Mutations in a nanobody designed against an Actinomycetes DUF4919 protein

The target was a DUF4919 domain-containing protein from Actinomycetes: MSFDQSMETYALDPTPEHLEVLQRDIMALPDYDPLVQIAAVTTPLQQAGDHQGIVDALTSRMPGLFLAPGAHARLFRAYTELGDQAAADRERKFALLSMDAIRSSGTGEEEHPFRVLRVEDQYEVLAALGQHPSSQRTLSDERGDFDVHTVGEDREVWFELLWRERDRED

The starting nanobody, numbered sequentially along its chain, was: EVQLVESGGGLVQAGESLRLSCAASGSISNFLFIGWYRQPPGKQREGVAAIPKSGRTYYAESVKGRFAISKANAKNTVYLQMNSLRPEDTAVYYCKVNTNTAAYWGQGTQVTVSS

The predicted pose of the binder on its target:
Amino acid sequence: MSFDQSMETYALDPTPEHLEVLQRDIMALPDYDPLVQIAAVTTPLQQAGDHQGIVDALTSRMPGLFLAPGAHARLFRAYTELGDQAAADRERKFALLSMDAIRSSGTGEEEHPFRVLRVEDQYEVLAALGQHPSSQRTLSDERGDFDVHTVGEDREVWFELLWRERDRED
Amino acid sequence: EVQLVESGGGLVQAGESLRLSCAASGSISNFLFIGWYRQPPGKQREGVAAIPKSGRTYYAESVKGRFAISKANAKNTVYLQMNSLRPEDTAVYYCKVNTNTAAYWGQGTQVTVSS
């Protein structure tokens, strides 16, 4: 299934099966970068009030940023400031879908980790949960590859790093 | 599905000019981002100039004032005018375009600037 097809399929019918296909298609895109730093790219532009600069910076990285909740939310806000309501509405939808995709993938517990396409997406999820991580560790074992965040006394939030599974199966 | 073909590269002396063209097989008016990238010998590919759908132009600091990006939508062609060329501009130059759902790269054109 092509990325266009899997993206439309998931957007119209967001099932776990459709999400898995879309996530694989995203990770196969040449522009996909699991280590992208959206906040570092956009914060100076936001501080300058350069909403067009934010749109230009993020769209230059598409389609590889699809399902990045932080990217879609920033595009939504920038298009809103620019008065492009059609683009803003589309990005708002994708921001909600992106967050729902991660938050529905697990509970954040070791047995049911959240599943993410990018390192930075973890922090968008933690913020949405009102969690403030104090430390983290990376773990690799027979189950997969994970980042584990300490978010309070004896509390952890687990993220499975989906791109590491792709790399291992090569 | 879009194919991009770069042309206009070659061997020139420092201080001379070249104009690169990138011809697209389809309409360029729908692309969210259009840009030129280059890969110097033994280095990673880097952004040079961009002209996204908004028409705003962007340039790497090393080429500001010397390079100019433009597009001709009716010809489905993007241009990079390179003036006052320096040996450090030697690279393979690529054009790239993005939609919401795809990115397309050309095969590249060599630019060599001798001192």
């Amino acid at each position: 299934m092509s990325f266009d097809q899997s993206m439309e399929t998931y957007a119209l019918d967001p099932t776990p099966e459709h999400l898995e296909v879309l996530q694989r298609d995203i990770m196969a895109l040449p522009d996909y970068d699991p280590l992208v730093q959206i906040a570092a790219v956009t914060t100076p532009l936001q501080q300058a009030g350069d909403h067009q600069g934010i749109v230009d910076a993020l769209t230059s990285r598409m389609p590889g940023l699809f399902l990045a909740p932080g990217a879609h939310a920033r595009l939504f806000r920038a298009y809103t400031e620019l008065g492009d309501q059609a683009a803003a509405d589309r990005e708002r939808k994708f921001a909600l879908l992106s967050m729902d995709a991660i938050r529905s993938s697990g509970t954040g517990e070791e047995e049911h980790p959240f599943r993410v396409l990018r390192v930075e997406d973890q922090y968008e999820v933690l913020a949405a949960l009102g969690q403030h991580p104090s430390s983290q560790r990376t773990l690799s074992d027979e189950r997969g590859d994970f980042d584990v965040h300490t978010v309070g006394e004896d509390r952890e939030v687990w993220f499975e790093l989906l791109w590491r599974e792709r790399d291992r199966e090569d | 599905e879009v194919q991009l073909v770069e042309s206009g590269g070659g061997l020139v002396q420092a201080g001379e000019s070249l104009r690169l063209s990138c011809a697209a097989s389809g309409s360029i008016s729908n692309f969210l981002f259009i840009g030129w990238y280059r890969q110097p010998p033994g280095k990673q590919r880097e952004g040079v100039a961009a002209i996204p759908k908004s028409g705003r132009t962007y340039y790497a600091e090393s080429v500001k004032g010397r390079f100019a990006i433009s597009k001709a939508n009716a010809k489905n062609t993007v241009y990079l005018q390179m003036n006052s060329l320096r040996p450090e501009d030697t690279a393979v130059y690529y054009c790239k375009v993005n939609t919401n759902t795809a990115a397309y790269w050309g095969q590249g054109t060599q630019v060599t600037v001798s001192s």

All structures and outcomes were computed predictions, and none was measured in the laboratory.

The first variant combined N100I, T101I and A102K in CDR3 and came out ahead of the starting design in the prediction. Position 100 exchanged a hydrogen bond to target R90 for packing against target M62 and F94. T101 had rested on target F3 and M7, whereas isoleucine lay against M7, F66 and F94. A102 had only grazed target P63, but lysine formed a salt bridge with target D4. Both added hydrophobic burial and charge pairing could explain the gain, although their shares could not be separated. This variant became the reference, the best design so far.

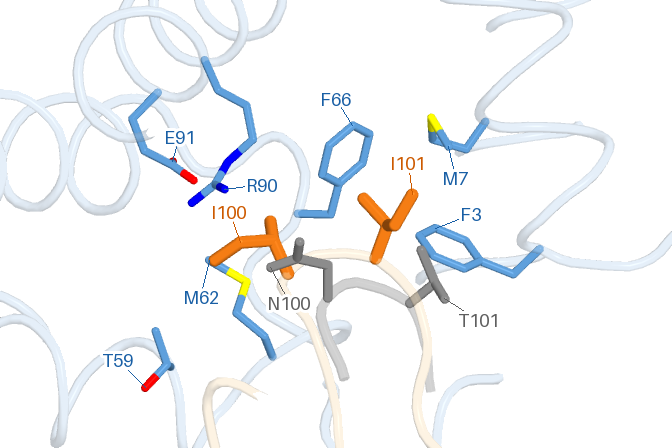
N100I and T101I near target M7, M62, F66 and R90, with old side chains in gray, new ones in orange and target residues in blue. Throughout, dashed lines are the polar contacts of just the one model drawn; the text follows the consensus of the predictions, so the two can differ.

F33T in CDR1, together with K96Y in CDR3, was predicted to be harmful. Threonine still touched target S60, as phenylalanine had. Tyrosine kept the hydrogen bond from position 96 to the backbone of target S60, but lost the one to M62 and, being uncharged, the salt bridge with D31. New packing by binder Y37 and R45, on target D31 and P30 respectively, evidently did not compensate. The missing charge pair was a plausible cause, and neither mutation was kept.

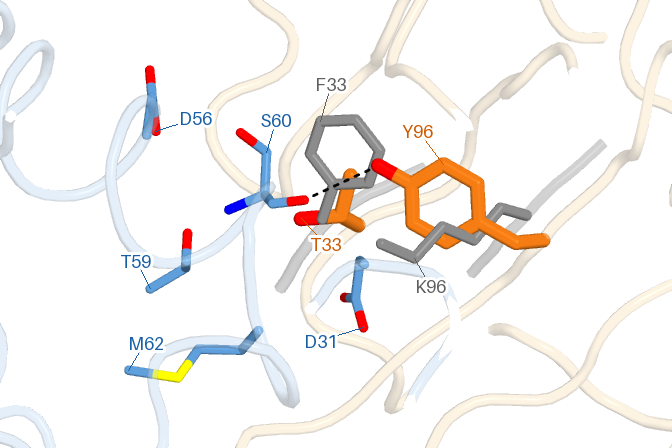
K96Y and F33T with target D31, D56, T59, S60 and M62.

On its own, F33I was predicted to be helpful. Where phenylalanine had met only target S60, isoleucine packed against D56, T59 and S60, suggesting that a compact, branched side chain fitted this helical surface better than a flat ring. Framework residue Y37 gained a hydrogen bond to the backbone of target S60, and binder N98 gained contacts with target T59 and M62. Although binder S54 left target Q52 and binder I100 left target M62 and F94, the mutation entered the reference.

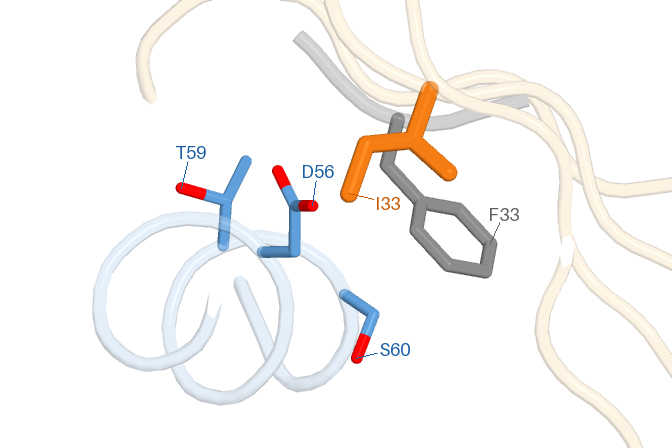
F33I beside target D56, T59 and S60.

A variant carrying I33F, I101T and K102S came out behind in the prediction. The restored phenylalanine again touched only target S60, and the hydrogen bond from binder Y37 disappeared. Threonine at 101 contacted target M7 and F66 in place of F66 and F94, while serine at 102 hardly reached target D4, against which lysine had packed. Undoing F33I probably accounted for some of the loss, and the shorter CDR3 side chains may have added to it.

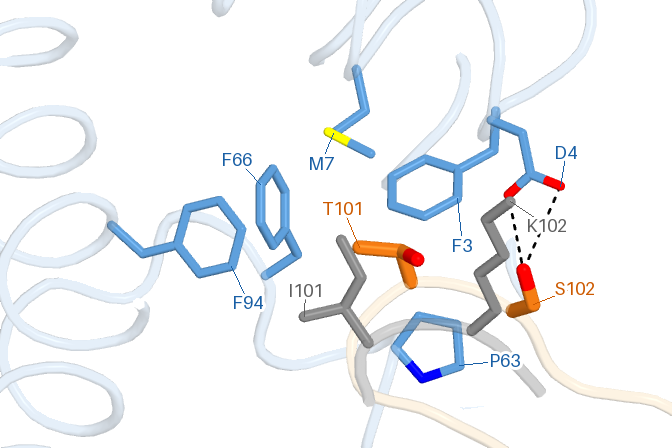
I101T and K102S among target F3, D4, M7, P63, F66 and F94.

Pairing P52L in CDR2 with I100L was predicted to be very harmful. In the reference, binder P52 lay against target D56 and binder I100 against target R90. The variant could not be placed reliably on the target, so its own contacts were unknown. Leucine might have been too large at 52 or branched in an unsuitable place at 100.

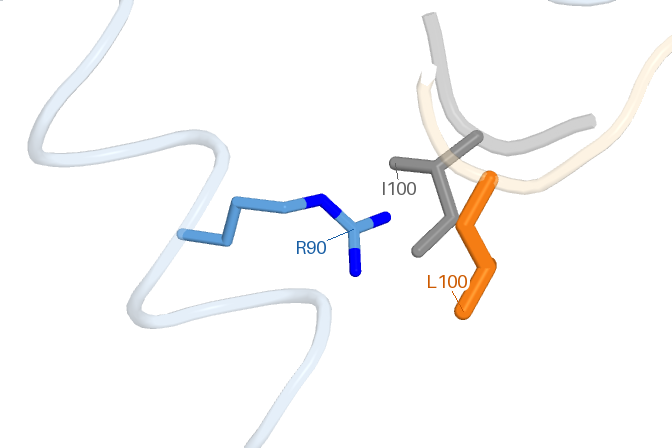
I100L near target R90, with the variant superimposed on the reference pose.

With L32Y in CDR1 and A103Y in CDR3, the design fell far behind in the prediction and had no dependable binding mode. Binder L32 had packed on target T59, and binder A103 had sat at the edge of target M62 and P63. Either aromatic ring could have crowded the interface, and the reference stayed unchanged.

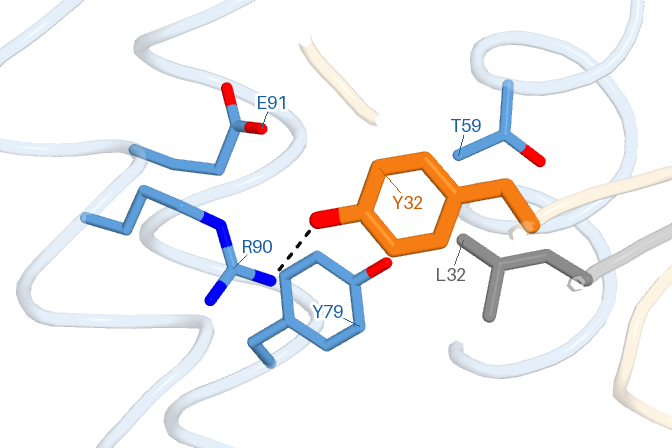
L32Y with target T59, Y79, R90 and E91.

Y58N in CDR2, combined with A103M, was also predicted to be strongly harmful, leaving the arrangement of the complex uncertain. Binder Y58 had both packed against target D56 and donated a hydrogen bond to it. Asparagine can form hydrogen bonds but lacks the reach and surface of tyrosine. Methionine, meanwhile, added bulk near target M62 and P63, so either change could have been responsible.

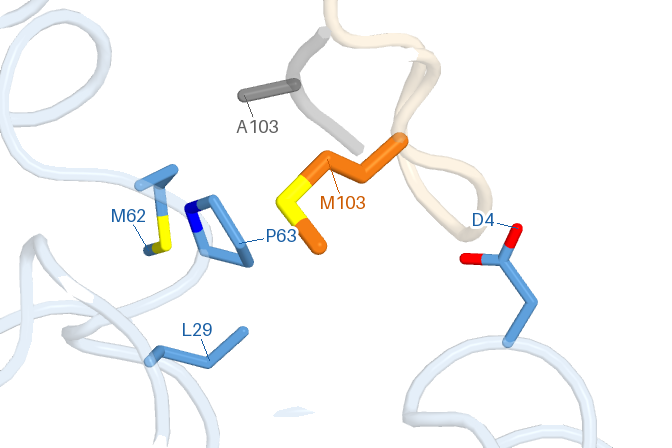
A103M near target D4, L29, M62 and P63.

The single CDR2 mutation R56V put the design far behind in the prediction. Arginine had formed a salt bridge with target D50, which a short, uncharged valine could not reproduce, and no convincing complex emerged. Because nothing else had changed, the loss could be assigned to this position, and it suggested that the charge pair helped to anchor the nanobody.

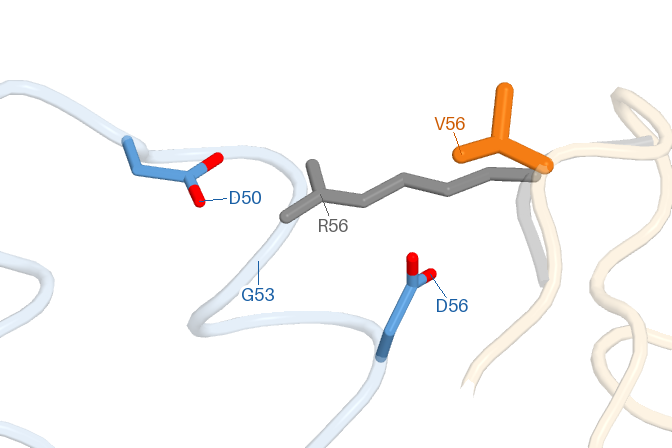
R56V near target D50, G53 and D56, overlaid on the reference pose.

K96P, also tested alone, was predicted to be severely harmful and gave no trustworthy placement. Lysine had tied together the side chain of target D31 and the backbone of target S60 and M62. Proline could supply neither the charge nor the hydrogen bonds, and it may also have distorted the strand leading into CDR3.

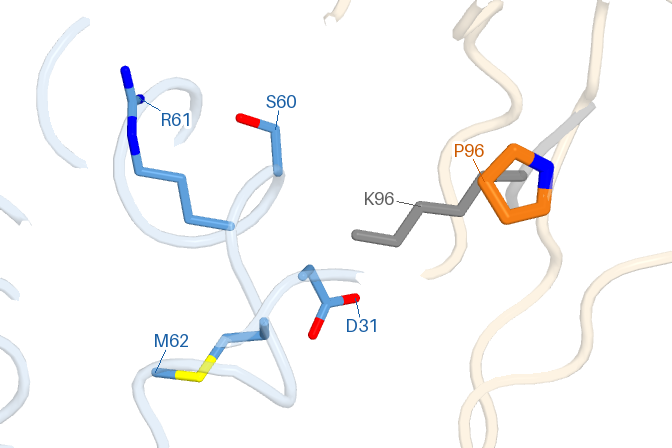
K96P near target D31, S60, R61 and M62, overlaid on the reference pose.

The combination of L32N, I101P and A103E came out far behind in the prediction, without a well-defined interface. It replaced the leucine that packed on target T59 and the isoleucine that packed on target F66 and F94, and it introduced a negative charge close to target M62 and P63. Lost hydrophobic contact, a constrained loop and repulsion from an acidic target were all possible explanations.

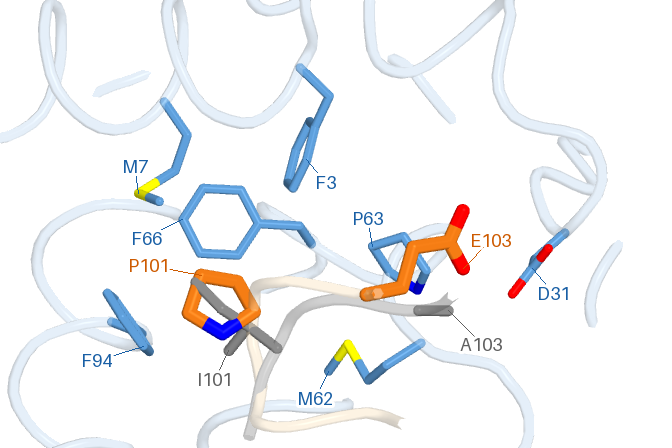
I101P and A103E with target F3, M7, D31, M62, P63, F66 and F94.

Changing two CDR2 residues through P52H and Y58N was predicted to be highly harmful, and the variant could not be positioned with confidence. Both original residues had contacted target D56. Histidine may have crowded that residue, while asparagine may have fallen short of it. Y58N had now appeared in two poorly performing variants, although never alone.

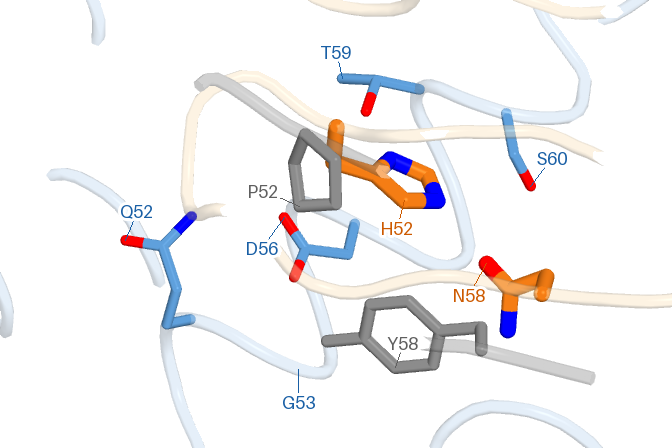
P52H and Y58N facing target Q52, G53, D56, T59 and S60.

P52A with the CDR3 mutation Y104R came out ahead in the prediction. Alanine made only marginal contact with target D56, on which proline had packed. Y104 had lacked a stable partner, whereas arginine formed a salt bridge with target D4, and binder I101 gained packing against target M62. The new charge pair was the more obvious explanation, but a benefit from the smaller residue at 52 could not be excluded. Both mutations were carried into the reference.

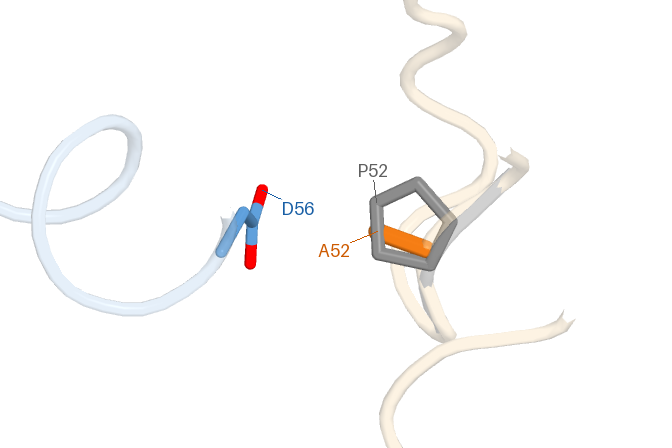
P52A next to target D56.

By itself, N98H in CDR3 was predicted to be very harmful. Asparagine had packed on target T59 and hydrogen-bonded to the backbone of T59 and M62. Histidine kept the T59 contacts and added packing on S60, but lost the bond to M62, and framework residue W105 came away from target P30. The penalty was large for so modest a change in contacts, suggesting that this site depended on the size and geometry of the asparagine amide.

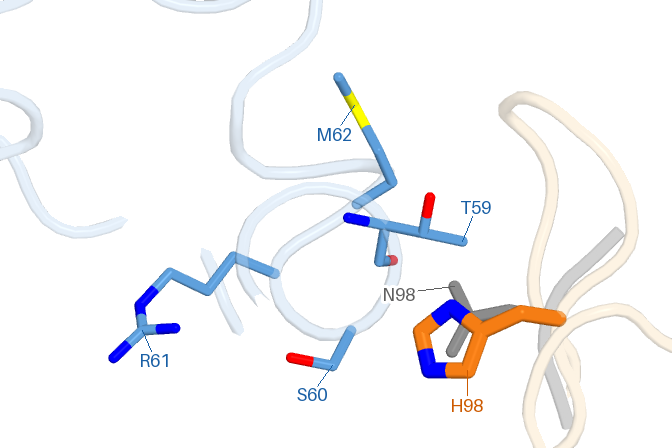
N98H beside target T59, S60, R61 and M62.

I101V was predicted to be harmless, with no clear gain or loss. Valine retained the packing against target F3, F66 and F94 and gave up only M62. Contact with the three aromatic rings therefore appeared to matter more than the additional carbon of isoleucine. The reference kept I101.

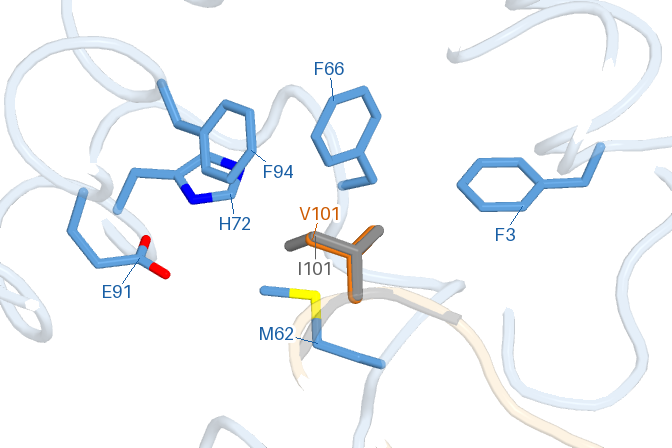
I101V among target F3, M62, F66, H72, E91 and F94.

Together, I33N, R56K and I101L came out far behind in the prediction. Asparagine at 33 hydrogen-bonded to target T59 and still touched S60, but no longer packed on D56 or T59. Lysine at 56 preserved the salt bridge with target D50, and leucine at 101 held target F66 and F94 while exchanging F3 and M62 for M7. Binder N98 also lost its packing on target T59 and its bond to target M62, and binder K102 left target M7. Several small losses of fit may have accumulated, but the contacts did not single out a cause.

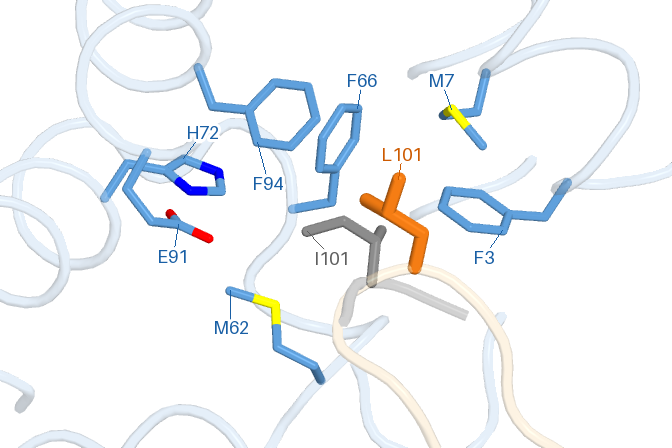
I101L among target F3, M7, M62, F66, H72, E91 and F94.

The variant with I33L, A52V and R56S was predicted to be strongly harmful and yielded no credible complex. Serine could not maintain the salt bridge with target D50, which might have been enough, given the result of R56V. The effects of reshaping the side chain on target D56, T59 and S60, and of enlarging position 52 beside D56, remained unresolved.

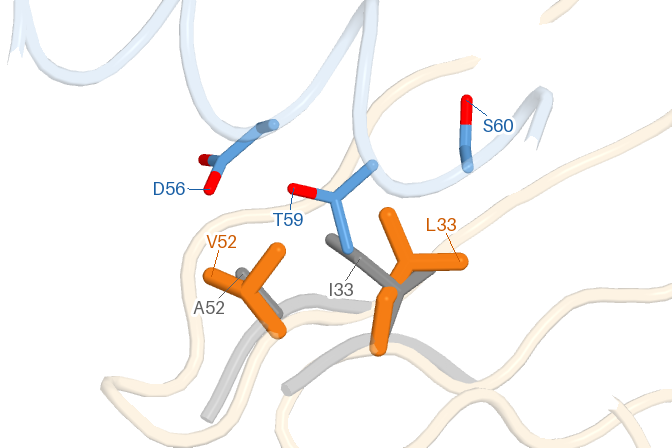
I33L and A52V near target D56, T59 and S60, superimposed on the reference pose.

A52L, I100L and R104I left the design far behind in the prediction, again with an uncertain binding mode. Isoleucine at 104 removed the charge that had paired with target D4. The two leucines, replacing residues near target D56 and R90 respectively, had already fared badly together, so the loss could not be attributed to R104I alone.

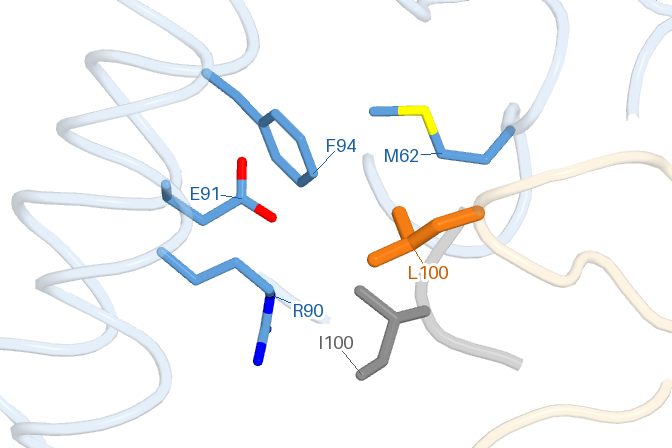
I100L near target M62, R90, E91 and F94, superimposed on the reference pose.

The best design overall was the reference established by P52A and Y104R, which also carried F33I, N100I, T101I and A102K. It came out far ahead of the starting nanobody in the prediction, with a confidently modelled interface.

Its sequence was: EVQLVESGGGLVQAGESLRLSCAASGSISNFLIIGWYRQPPGKQREGVAAIAKSGRTYYAESVKGRFAISKANAKNTVYLQMNSLRPEDTAVYYCKVNTIIKARWGQGTQVTVSS

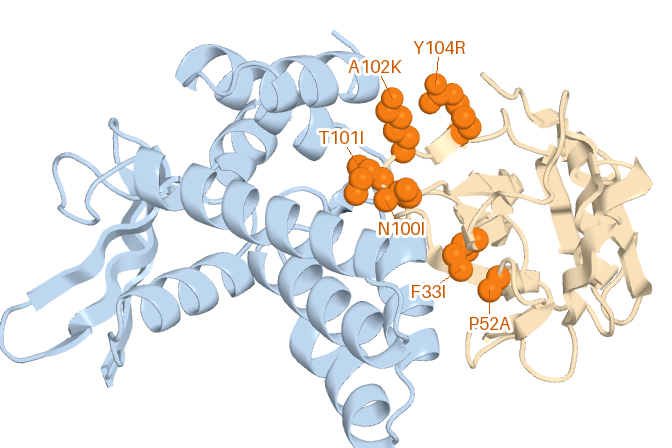
The final complex, with the target in pale blue, the binder in pale orange and side chains that differ from the start as orange spheres.

Overall, the predictions favored a binder that met the target's acidic residues with long, positively charged side chains. Binder R56 paired with target D50 and binder K96 with target D31, and a single uncharged replacement at either position was very costly. In the final model, binder K102 and R104 added salt bridges with target E8 and D4, respectively, although neither was tested in isolation.

Along target residues 56 to 62, the predictions favored a close fit, with isoleucine at binder position 33 and asparagine at 98 to bond with the target backbone, supported by binder L32, Y37 and Y58. The aromatic patch of target F3, F66 and F94 suited isoleucine or valine at binder position 101, while binder I100 lay against target R90. The clearest changes to avoid were removal of the charge at binder position 56 or 96 and histidine at 98. Residues larger than proline at 52 or alanine at 103, leucine at 100, and replacement of binder L32 or Y58 also appeared unfavorable, but that evidence came only from combined mutations.